How does an antibody grip a surface where greasy helical side chains lie among arginines, amides and exposed loop backbone? It has to cover the nonpolar parts while leaving the polar groups a partner or access to water. The target here is a Tn5 transposase dimerisation domain-containing protein from the Terrabacteria group.

Target sequence: MRPEQPCSIALETDEWQALAAVHLQTTHLPRTPPSLRDAMRWIGQLGGFLARTGDGDPGVKVLWQGFQRLHNLTIMWRLARGT

Starting antibody Fv: VH: EVQLVESGGGLVKPGGSLKLSCAASGFTFSDDAMSWVRQTPEKRLEWVAMISSKNNKKYYPDSVKGRFTISRDNAKNTLYLQMSSLRSEDTAMYYCARVQVPGFFMYWGQGTLVTVSA VL: DIQMTQSPASQSASLGESVTITCLASQTISRDLAWYQQKPGKSPQLLIYAADRLEDGVPSRFSGSGSGTKFSFKISSLQAEDFVSYYCQQNFSPPLTFGGGTKLEIK

In silico complex, binder last:
């Protein structure tokens, strides 16, 4: 998959919305999903990726940890929305 | 500017009932989940109710389930908490809270005091 | 239910010092922990979410760390306005639960 594609090719709507809400600290989300590259970096940050200048992209272990956390955040997002 | 203003607190006897209100302004009320959180005289914080932004789903901890009912009127930008079968342990400052980031209470009102005493 | 054990319940310190407050979760909560500040007569305000991410506008002297069951909150170079109360809160699983609080007092 190409990193510039929308993350919706790999994430459900509720998943990328929960991710964006946490990353952006708002429920007023953009209409279009973030790119796959941005989403993967944000997921990495959930797993402990520091995203410092020069850190590149998150590794597999950090992504796995981030996906585990995203699963729970998505559950909490659905509760908040009632969906 | 976001404002949440609670009202309806007061002194009530055990077994009694009370309805709290929270007037919201400065944001699109219907977009956000809303919650009630209370702080006891011992300064402990306890989540007591949440209502979803869509479909009016309601959530309670076991300590208040069956006694408290959260509701909202989006046309009036108002959140409510109907409390019944009140106990002395329900004595607390009750805060209205806006939930923007899942699971976190981002904006809180100033609170309304409920005292349950014989 | 997830029980949050916060320590110490109170702490004395002087201006310019650093303090650390801890929260222990009764089971893993990953990194799903927030820290709140509460000034006397005011409602709590969010300082840190996701264990270590500062809310916008929060001074950098505040920091958080930890994952799993053990979490720390640190204030470096204490200022007069920091001598108030602090609470942790988990958002891993309902019911959402808080630590018992820490009152920070000036020596």
């Amino acid at each position: 998959m190409r990193p510039e594609q929308p993350c919706s090719i790999a994430l459900e709507t509720d998943e990328w919305q929960a991710l964006a809400a946490v990353h952006l600290q708002t429920t007023h989300l953009p209409r279009t999903p973030p790119s796959l590259r941005d989403a993967m970096r944000w997921i990495g940050q959930l797993g402990g990726f520091l995203a410092r200048t020069g850190d590149g992209d998150p590794g597999v272990k950090v992504l796995w940890q981030g996906f585990q956390r995203l699963h729970n955040l998505t559950i909490m997002w659905r509760l908040a929305r009632g969906t | 500017e976001v404002q949440l203003v609670e009202s309806g607190g007061g002194l009530v006897k055990p077994g009694g009932s009370l309805k709290l209100s929270c007037a919201a302004s400065g944001f699109t009320f219907s977009d956000d989940a809303m919650s009630w959180v209370r702080q006891t005289p011992e300064k402990r914080l306890e989540w007591v109710a949440m209502i979803s932004s869509k479909n009016n789903k309601k959530y309670y901890p076991d300590s208040v389930k069956g006694r408290f009912t959260i509701s909202r009127d989006n046309a009036k930008n108002t959140l409510y908490l109907q409390m019944s079968s009140l106990r002395s342990e329900d004595t607390a400052m009750y805060y209205c809270a806006r939930v923007q980031v899942p699971g976190f209470f981002m904006y809180w009102g100033q609170g309304t005091l409920v005292t349950v005493s014989a | 239910d997830i029980q949050m054990t916060q320590s110490p319940a109170s702490q004395s310190a002087s201006l310019g010092e650093s303090v650390t407050i801890t929260c222990l979760a009764s089971q893993t909560i990953s990194r799903d922990l927030a820290w709140y500040q509460q000034k006397p007569g005011k409602s709590p305000q969010l300082l840190i979410y996701a264990a270590d991410r500062l809310e916008d506008g929060v001074p950098s002297r505040f920091s958080g760390s930890g994952s799993g069951t053990k979490f720390s909150f640190k204030i470096s170079s204490l200022q007069a306005e920091d001598f108030v109360s602090y609470y942790c809160q988990q958002n891993f699983s309902p019911p959402l639960t808080f630590g018992g609080g820490t009152k920070l007092e000036i020596k």

All structures and binding outcomes here are computed, not measured. Binder residues are marked HC (heavy chain) or LC (light chain), unmarked residues are the target's, and numbering is sequential along each chain. Each candidate is built on and compared with the incumbent, the best design so far.

## Candidate 1

Q: In CDR-L1, LC S30 grazes R69, while LC D32 forms a salt bridge with R69 and hydrogen-bonds to N72. True or false: with LC S30D/D32E, predicted binding falls below the starting design's.

A: False; it improves, and both substitutions are carried forward. LC E32 keeps the salt bridge but drops the hydrogen bond, and LC D30 still only grazes R69. Extra negative charge near the arginine plausibly helps.

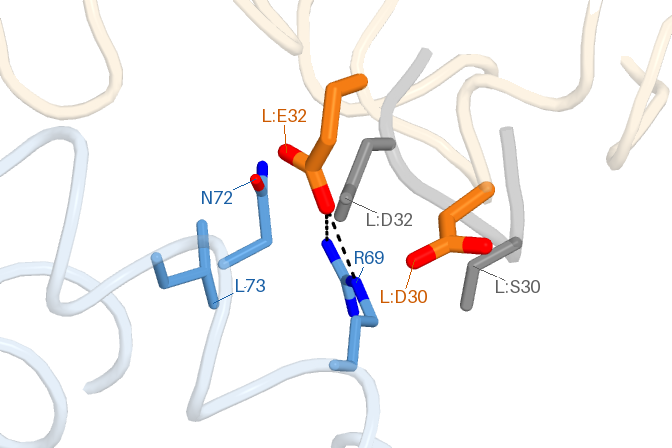
LC S30D/D32E near R69, N72 and L73, with old side chains gray, new ones orange and target residues blue. Throughout, dashed lines are the polar contacts of just the one model drawn; a bond that most other predictions lack is treated as absent in the text.

## Candidate 2

Q: HC K54 rests against R81, with a hydrogen bond between their backbones, and HC V101 contacts A21 and W77. Tell me if HC K54Y/V101L compromises predicted binding.

A: No, it is about the same, and the incumbent stays. HC Y54 keeps both R81 contacts, HC L101 touches W77 but loses A21, and HC S53 gains a hydrogen bond to the A80 backbone. Small gains and losses may cancel.

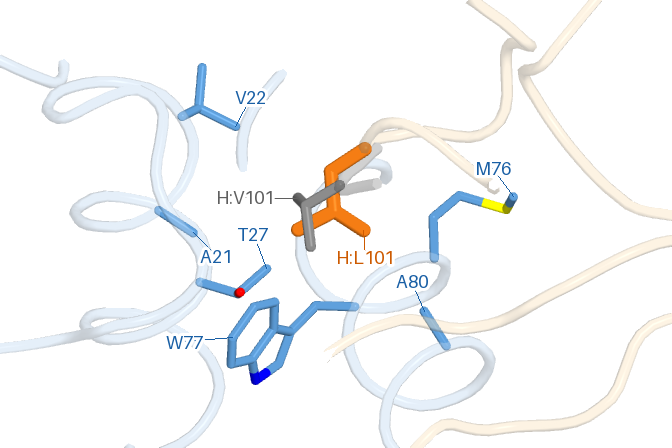
HC V101L with A21, V22 and W77.

## Candidate 3

Q: HC D31 touches and hydrogen-bonds to H28; HC Y59 lies against L79 and hydrogen-bonds to its backbone. Does HC D31G/Y59L reduce predicted affinity?

A: Yes, sharply, and no reliable bound structure emerges. Neither new residue has a side chain that can hydrogen-bond, which may matter, but the blame cannot be divided.

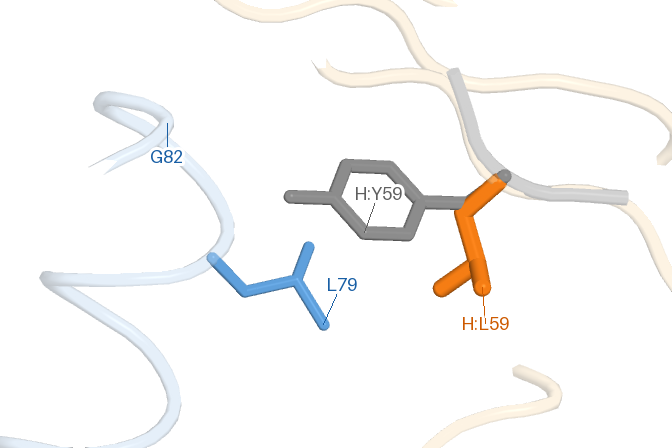
HC Y59L overlaid on the earlier pose, beside L79 and G82.

## Candidate 4

Q: In CDR-H2, HC S52 sits against R81 and HC Y59 holds L79. Is modelled binding worse or better with HC S52D/Y59R?

A: Far worse, with no dependable pose. Although aspartate near arginine looks attractive, both new charges would lie close to backbone and nonpolar atoms, where shedding water could be costly.

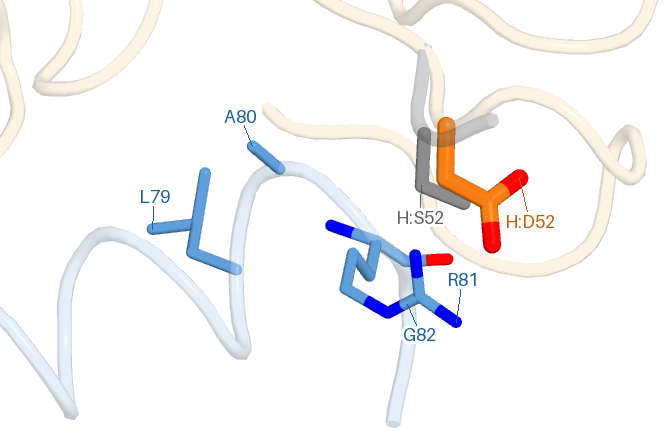
HC S52D overlaid on the earlier pose, beside L79, A80, R81 and G82.

## Candidate 5

Q: HC A33 nestles against A80, and LC R31 against R69. I would be grateful to learn whether HC A33S/LC R31K is expected to keep, gain or lose binding.

A: It is likely to lose a great deal, and the complex cannot be placed with confidence. A hydroxyl may suit the alanine-to-alanine contact poorly, though the lysine could also contribute.

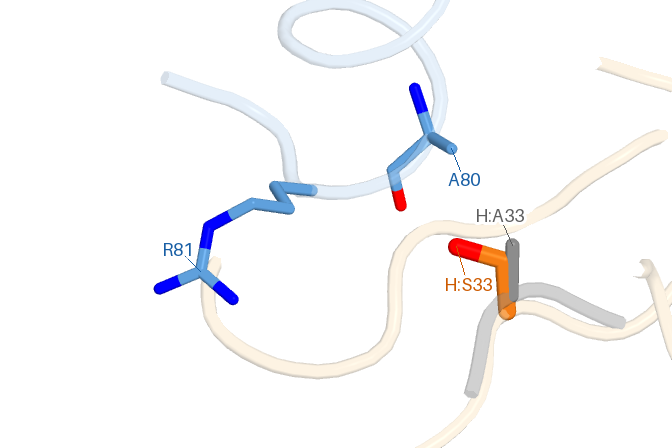
HC A33S overlaid on the earlier pose, beside A80 and R81.

## Candidate 6

Q: HC T28 only brushes H28, and HC G103 in CDR-H3 has no lasting target contact. True or false: with HC T28R/G103V, predicted binding falls below the incumbent's.

A: False; it improves, making this the new incumbent. HC R28 lies against H28 and HC V103 against M76, while HC V101 gains contact with V22 and a backbone hydrogen bond to Q25. Valine probably covers exposed nonpolar surface and steadies the loop, though either substitution may be responsible.

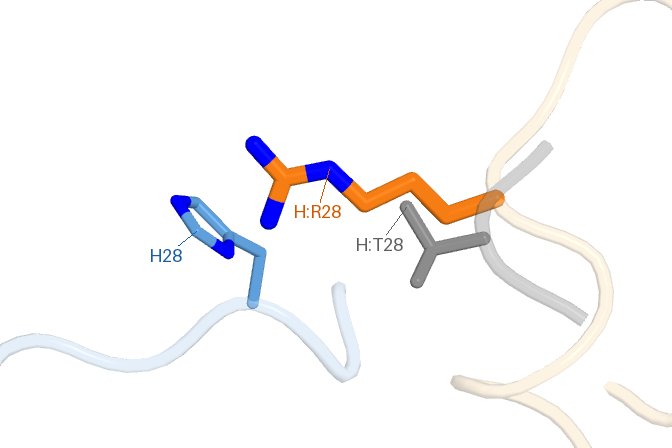
HC T28R beside H28.

## Candidate 7

Q: HC V101 contacts A21, V22 and W77, and its backbone bonds to Q25; LC P94 in CDR-L3 covers M76 and L79. Tell me if HC V101A/LC P94N compromises predicted binding.

A: Yes, severely. HC A101 keeps only W77, and LC N94 just skims L79. LC Y49 gains a hydrogen bond to Q25, but HC Y59 and LC F92 lose theirs, and HC S52 leaves R81. Thinning the nonpolar cover at two places seems to loosen the whole interface.

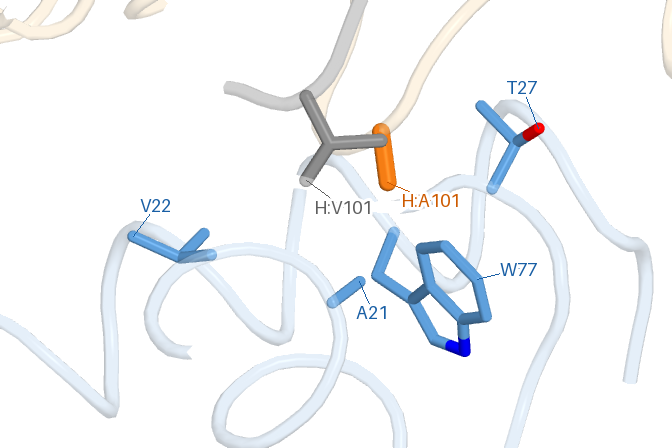
HC V101A with A21, V22, T27 and W77.

## Candidate 8

Q: HC K54 and LC R31 press against the like-charged R81 and R69 respectively, and HC K54 also has its backbone hydrogen bond. Does HC K54G/LC R31G reduce predicted affinity?

A: Yes, it does. Each glycine hardly reaches its arginine, and the backbone bond is gone. Lost packing and added flexibility apparently outweigh any relief from repulsion.

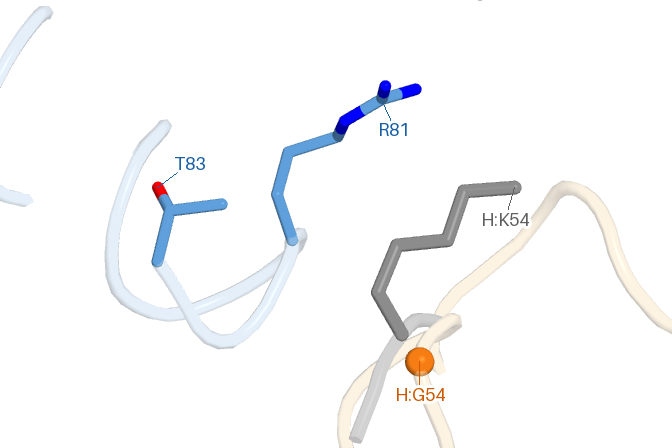
HC K54G near R81 and T83.

## Candidate 9

Q: HC N55 hydrogen-bonds to the G82 backbone, and LC P94 covers M76 and L79. Is modelled binding worse or better with HC N55L/LC P94R?

A: Much worse, and no trustworthy pose is found. Leucine lacks the hydrogen-bonding amide, and arginine brings charge to a greasy patch; either mismatch might suffice.

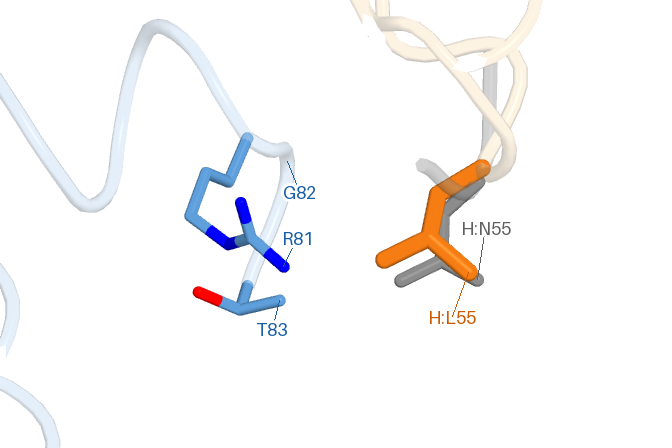
HC N55L overlaid on the earlier pose, beside R81, G82 and T83.

## Candidate 10

Q: HC K54 packs and backbone-bonds with the like-charged R81, while HC Q100 has no stable target contact. I would be grateful to learn whether HC K54V/Q100N is expected to keep, gain or lose binding.

A: It is likely to gain, and both substitutions join the incumbent. HC V54 keeps the R81 contacts and adds T83, and HC N55 settles against G82. Valine seems to remove repulsion while preserving packing, unlike glycine. HC N100 makes no steady contact, but an indirect effect is possible.

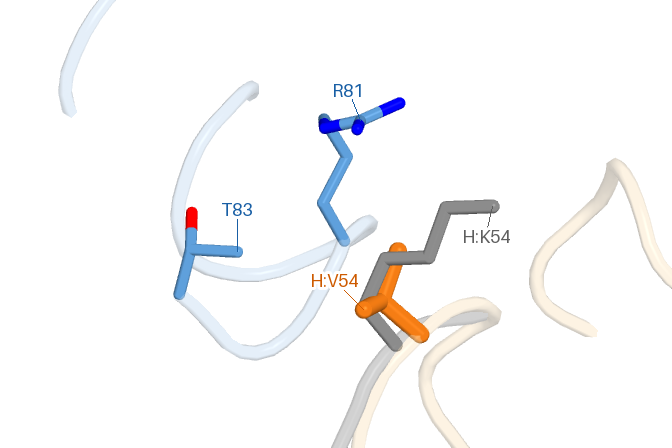
HC K54V near R81 and T83.

## Candidate 11

Q: HC N55 touches G82 and hydrogen-bonds to the R81 and G82 backbone, while HC Y59 touches L79 and bonds to its backbone. True or false: with HC N55S/Y59F, predicted binding falls below the incumbent's.

A: True, by a wide margin, with no credible pose. Serine may be too short to reach G82, and phenylalanine lacks tyrosine's hydroxyl; their separate costs are unknown.

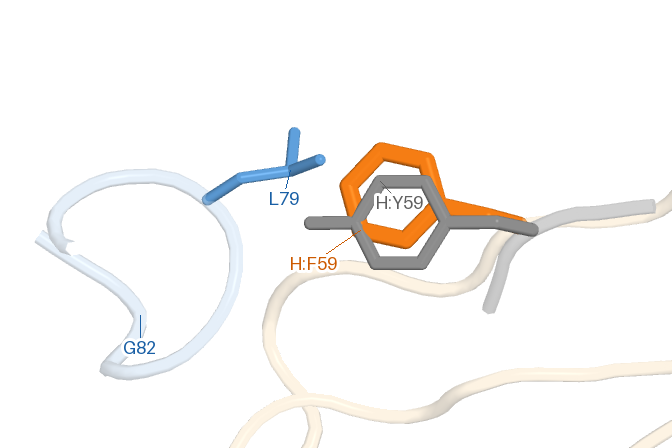
HC Y59F beside L79 and G82.

## Candidate 12

Q: LC D30 lightly touches Q68 and R69, and LC S93 grazes M76. Tell me if LC D30E/S93V compromises predicted binding.

A: No, it is essentially intact, and the incumbent stays. LC E30 now lies against R69, while LC V93 still only grazes M76. The charge is conserved, and both positions seem peripheral enough to tolerate change.

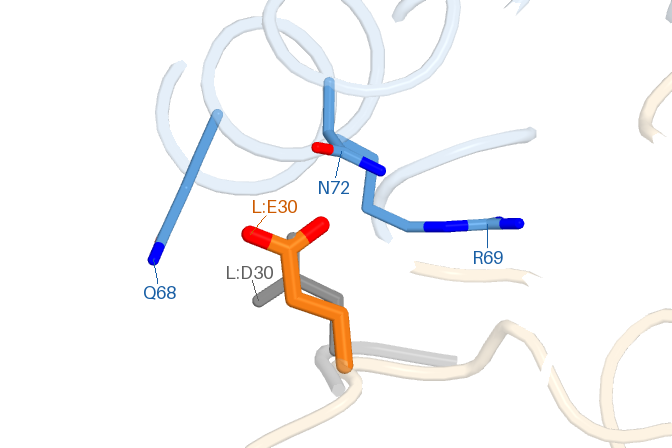
LC D30E near Q68, R69 and N72.

## Candidate 13

Q: HC V54 contacts R81 and T83 and backbone-bonds to R81, while HC Y59 packs and hydrogen-bonds with L79. Does HC V54L/Y59T reduce predicted affinity?

A: No, it stays about level, and the incumbent remains. HC L54 keeps R81 but loses T83, HC T59 scarcely touches L79, and HC N55 no longer rests on G82. These losses do not explain the tie, which suggests that the tyrosine is not indispensable.

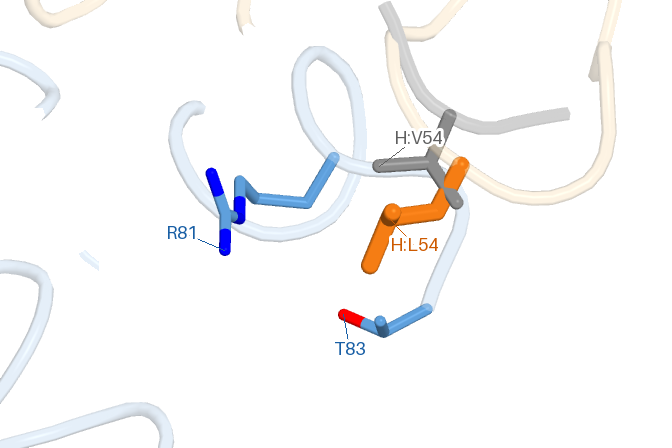
HC V54L near R81 and T83.

## Candidate 14

Q: HC Y59 holds L79, while LC F92 lies against N72 and hydrogen-bonds to it through its own backbone. Is modelled binding worse or better with HC Y59V/LC F92K?

A: Far worse. HC V59 and LC K92 still touch L79 and N72 respectively, but both hydrogen bonds vanish, as do the HC D31 bond to H28 and the LC R31 packing with R69. Since threonine is tolerated at HC 59, suspicion leans toward the lysine, which adds positive charge in the vicinity of R69.

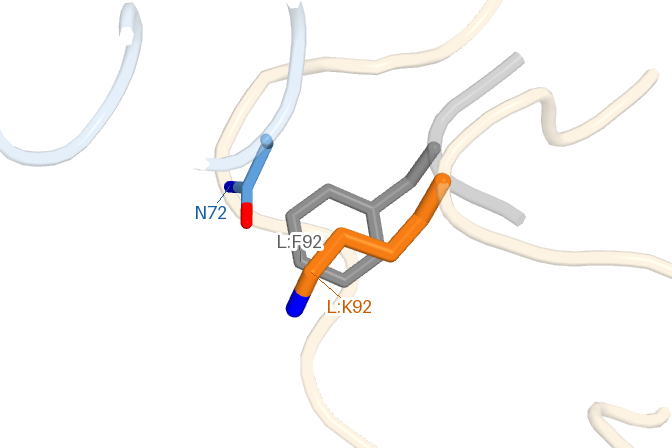
LC F92K beside N72.

## Candidate 15

Q: HC S52 sits against R81, and HC V54 contacts R81 and T83 and makes the backbone bond. I would be grateful to learn whether HC S52Q/V54Y is expected to keep, gain or lose binding.

A: It is likely to lose heavily, with no convincing bound arrangement. Tyrosine at HC 54 is tolerated in candidate 2, so crowding by the glutamine is the likelier cause.

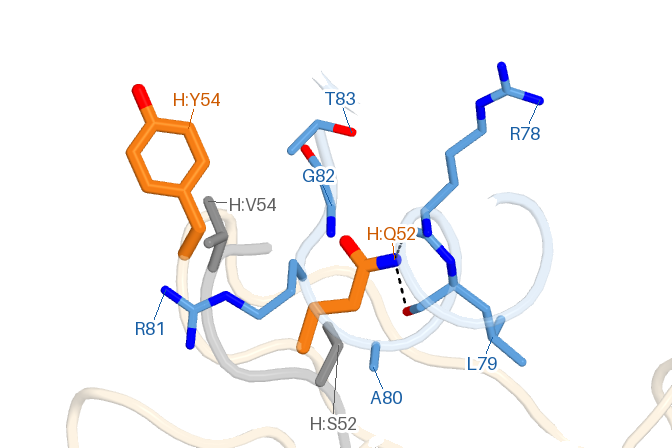
HC S52Q/V54Y beside the target stretch from R78 to T83.

## Candidate 16

Q: HC D31 packs and hydrogen-bonds with H28, and LC F92 does likewise with N72, bonding through its backbone. True or false: with HC D31E/LC F92A, predicted binding falls below the incumbent's.

A: True; it weakens. HC E31 only brushes T27 and H28, and LC A92 leaves N72 and skims M76. A new hydrogen bond from LC D30 to N72 does not make up for this. Glutamate may be too long, and alanine too small.

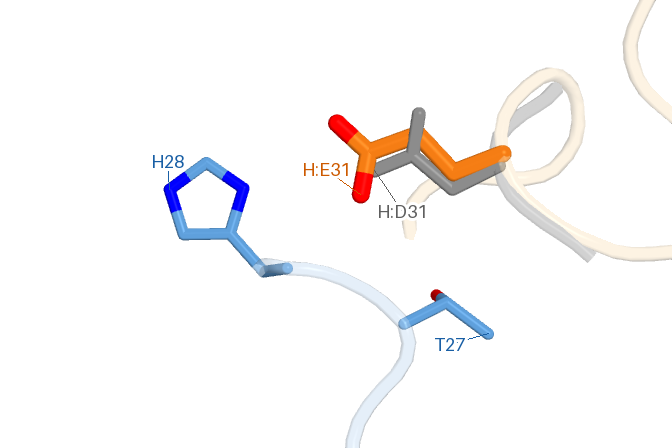
HC D31E near T27 and H28.

## What this target wants

The best design is candidate 10, carrying HC T28R/K54V/Q100N/G103V and LC S30D/D32E. Its interface is confidently modelled, and its predicted binding is far better than the starting design's.

Final sequence: VH: EVQLVESGGGLVKPGGSLKLSCAASGFRFSDDAMSWVRQTPEKRLEWVAMISSVNNKKYYPDSVKGRFTISRDNAKNTLYLQMSSLRSEDTAMYYCARVNVPVFFMYWGQGTLVTVSA VL: DIQMTQSPASQSASLGESVTITCLASQTIDRELAWYQQKPGKSPQLLIYAADRLEDGVPSRFSGSGSGTKFSFKISSLQAEDFVSYYCQQNFSPPLTFGGGTKLEIK

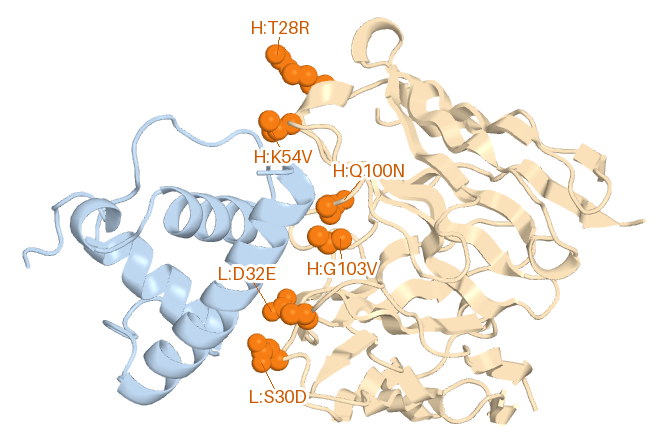
The final complex, with the target pale blue, the binder pale orange and side chains that differ from the start as orange spheres.

The predictions favor nonpolar cover for the helices: HC V101 on A21, V22 and W77, HC P102 on V22 and L73, HC V103 on M76, LC P94 on M76 and L79, and HC A33 on A80. Around R69 they favor acids at LC 30 and 32, with LC R31 retained.

Along A80 to T83, they favor backbone pairing by CDR-H2, with a small serine at HC 52, an uncharged packing residue such as valine at HC 54, and asparagine at HC 55. At the edges, they favor keeping HC D31 on H28, HC D32 on T27 and LC F92 on N72. Tyrosine is the safest choice at HC 59, though threonine is tolerated in one pairing.

Because substitutions come in pairs, the cautions are inferences: avoid bulk or charge at HC 52, polar residues on the greasy patch, and shrinking side chains that already pack well.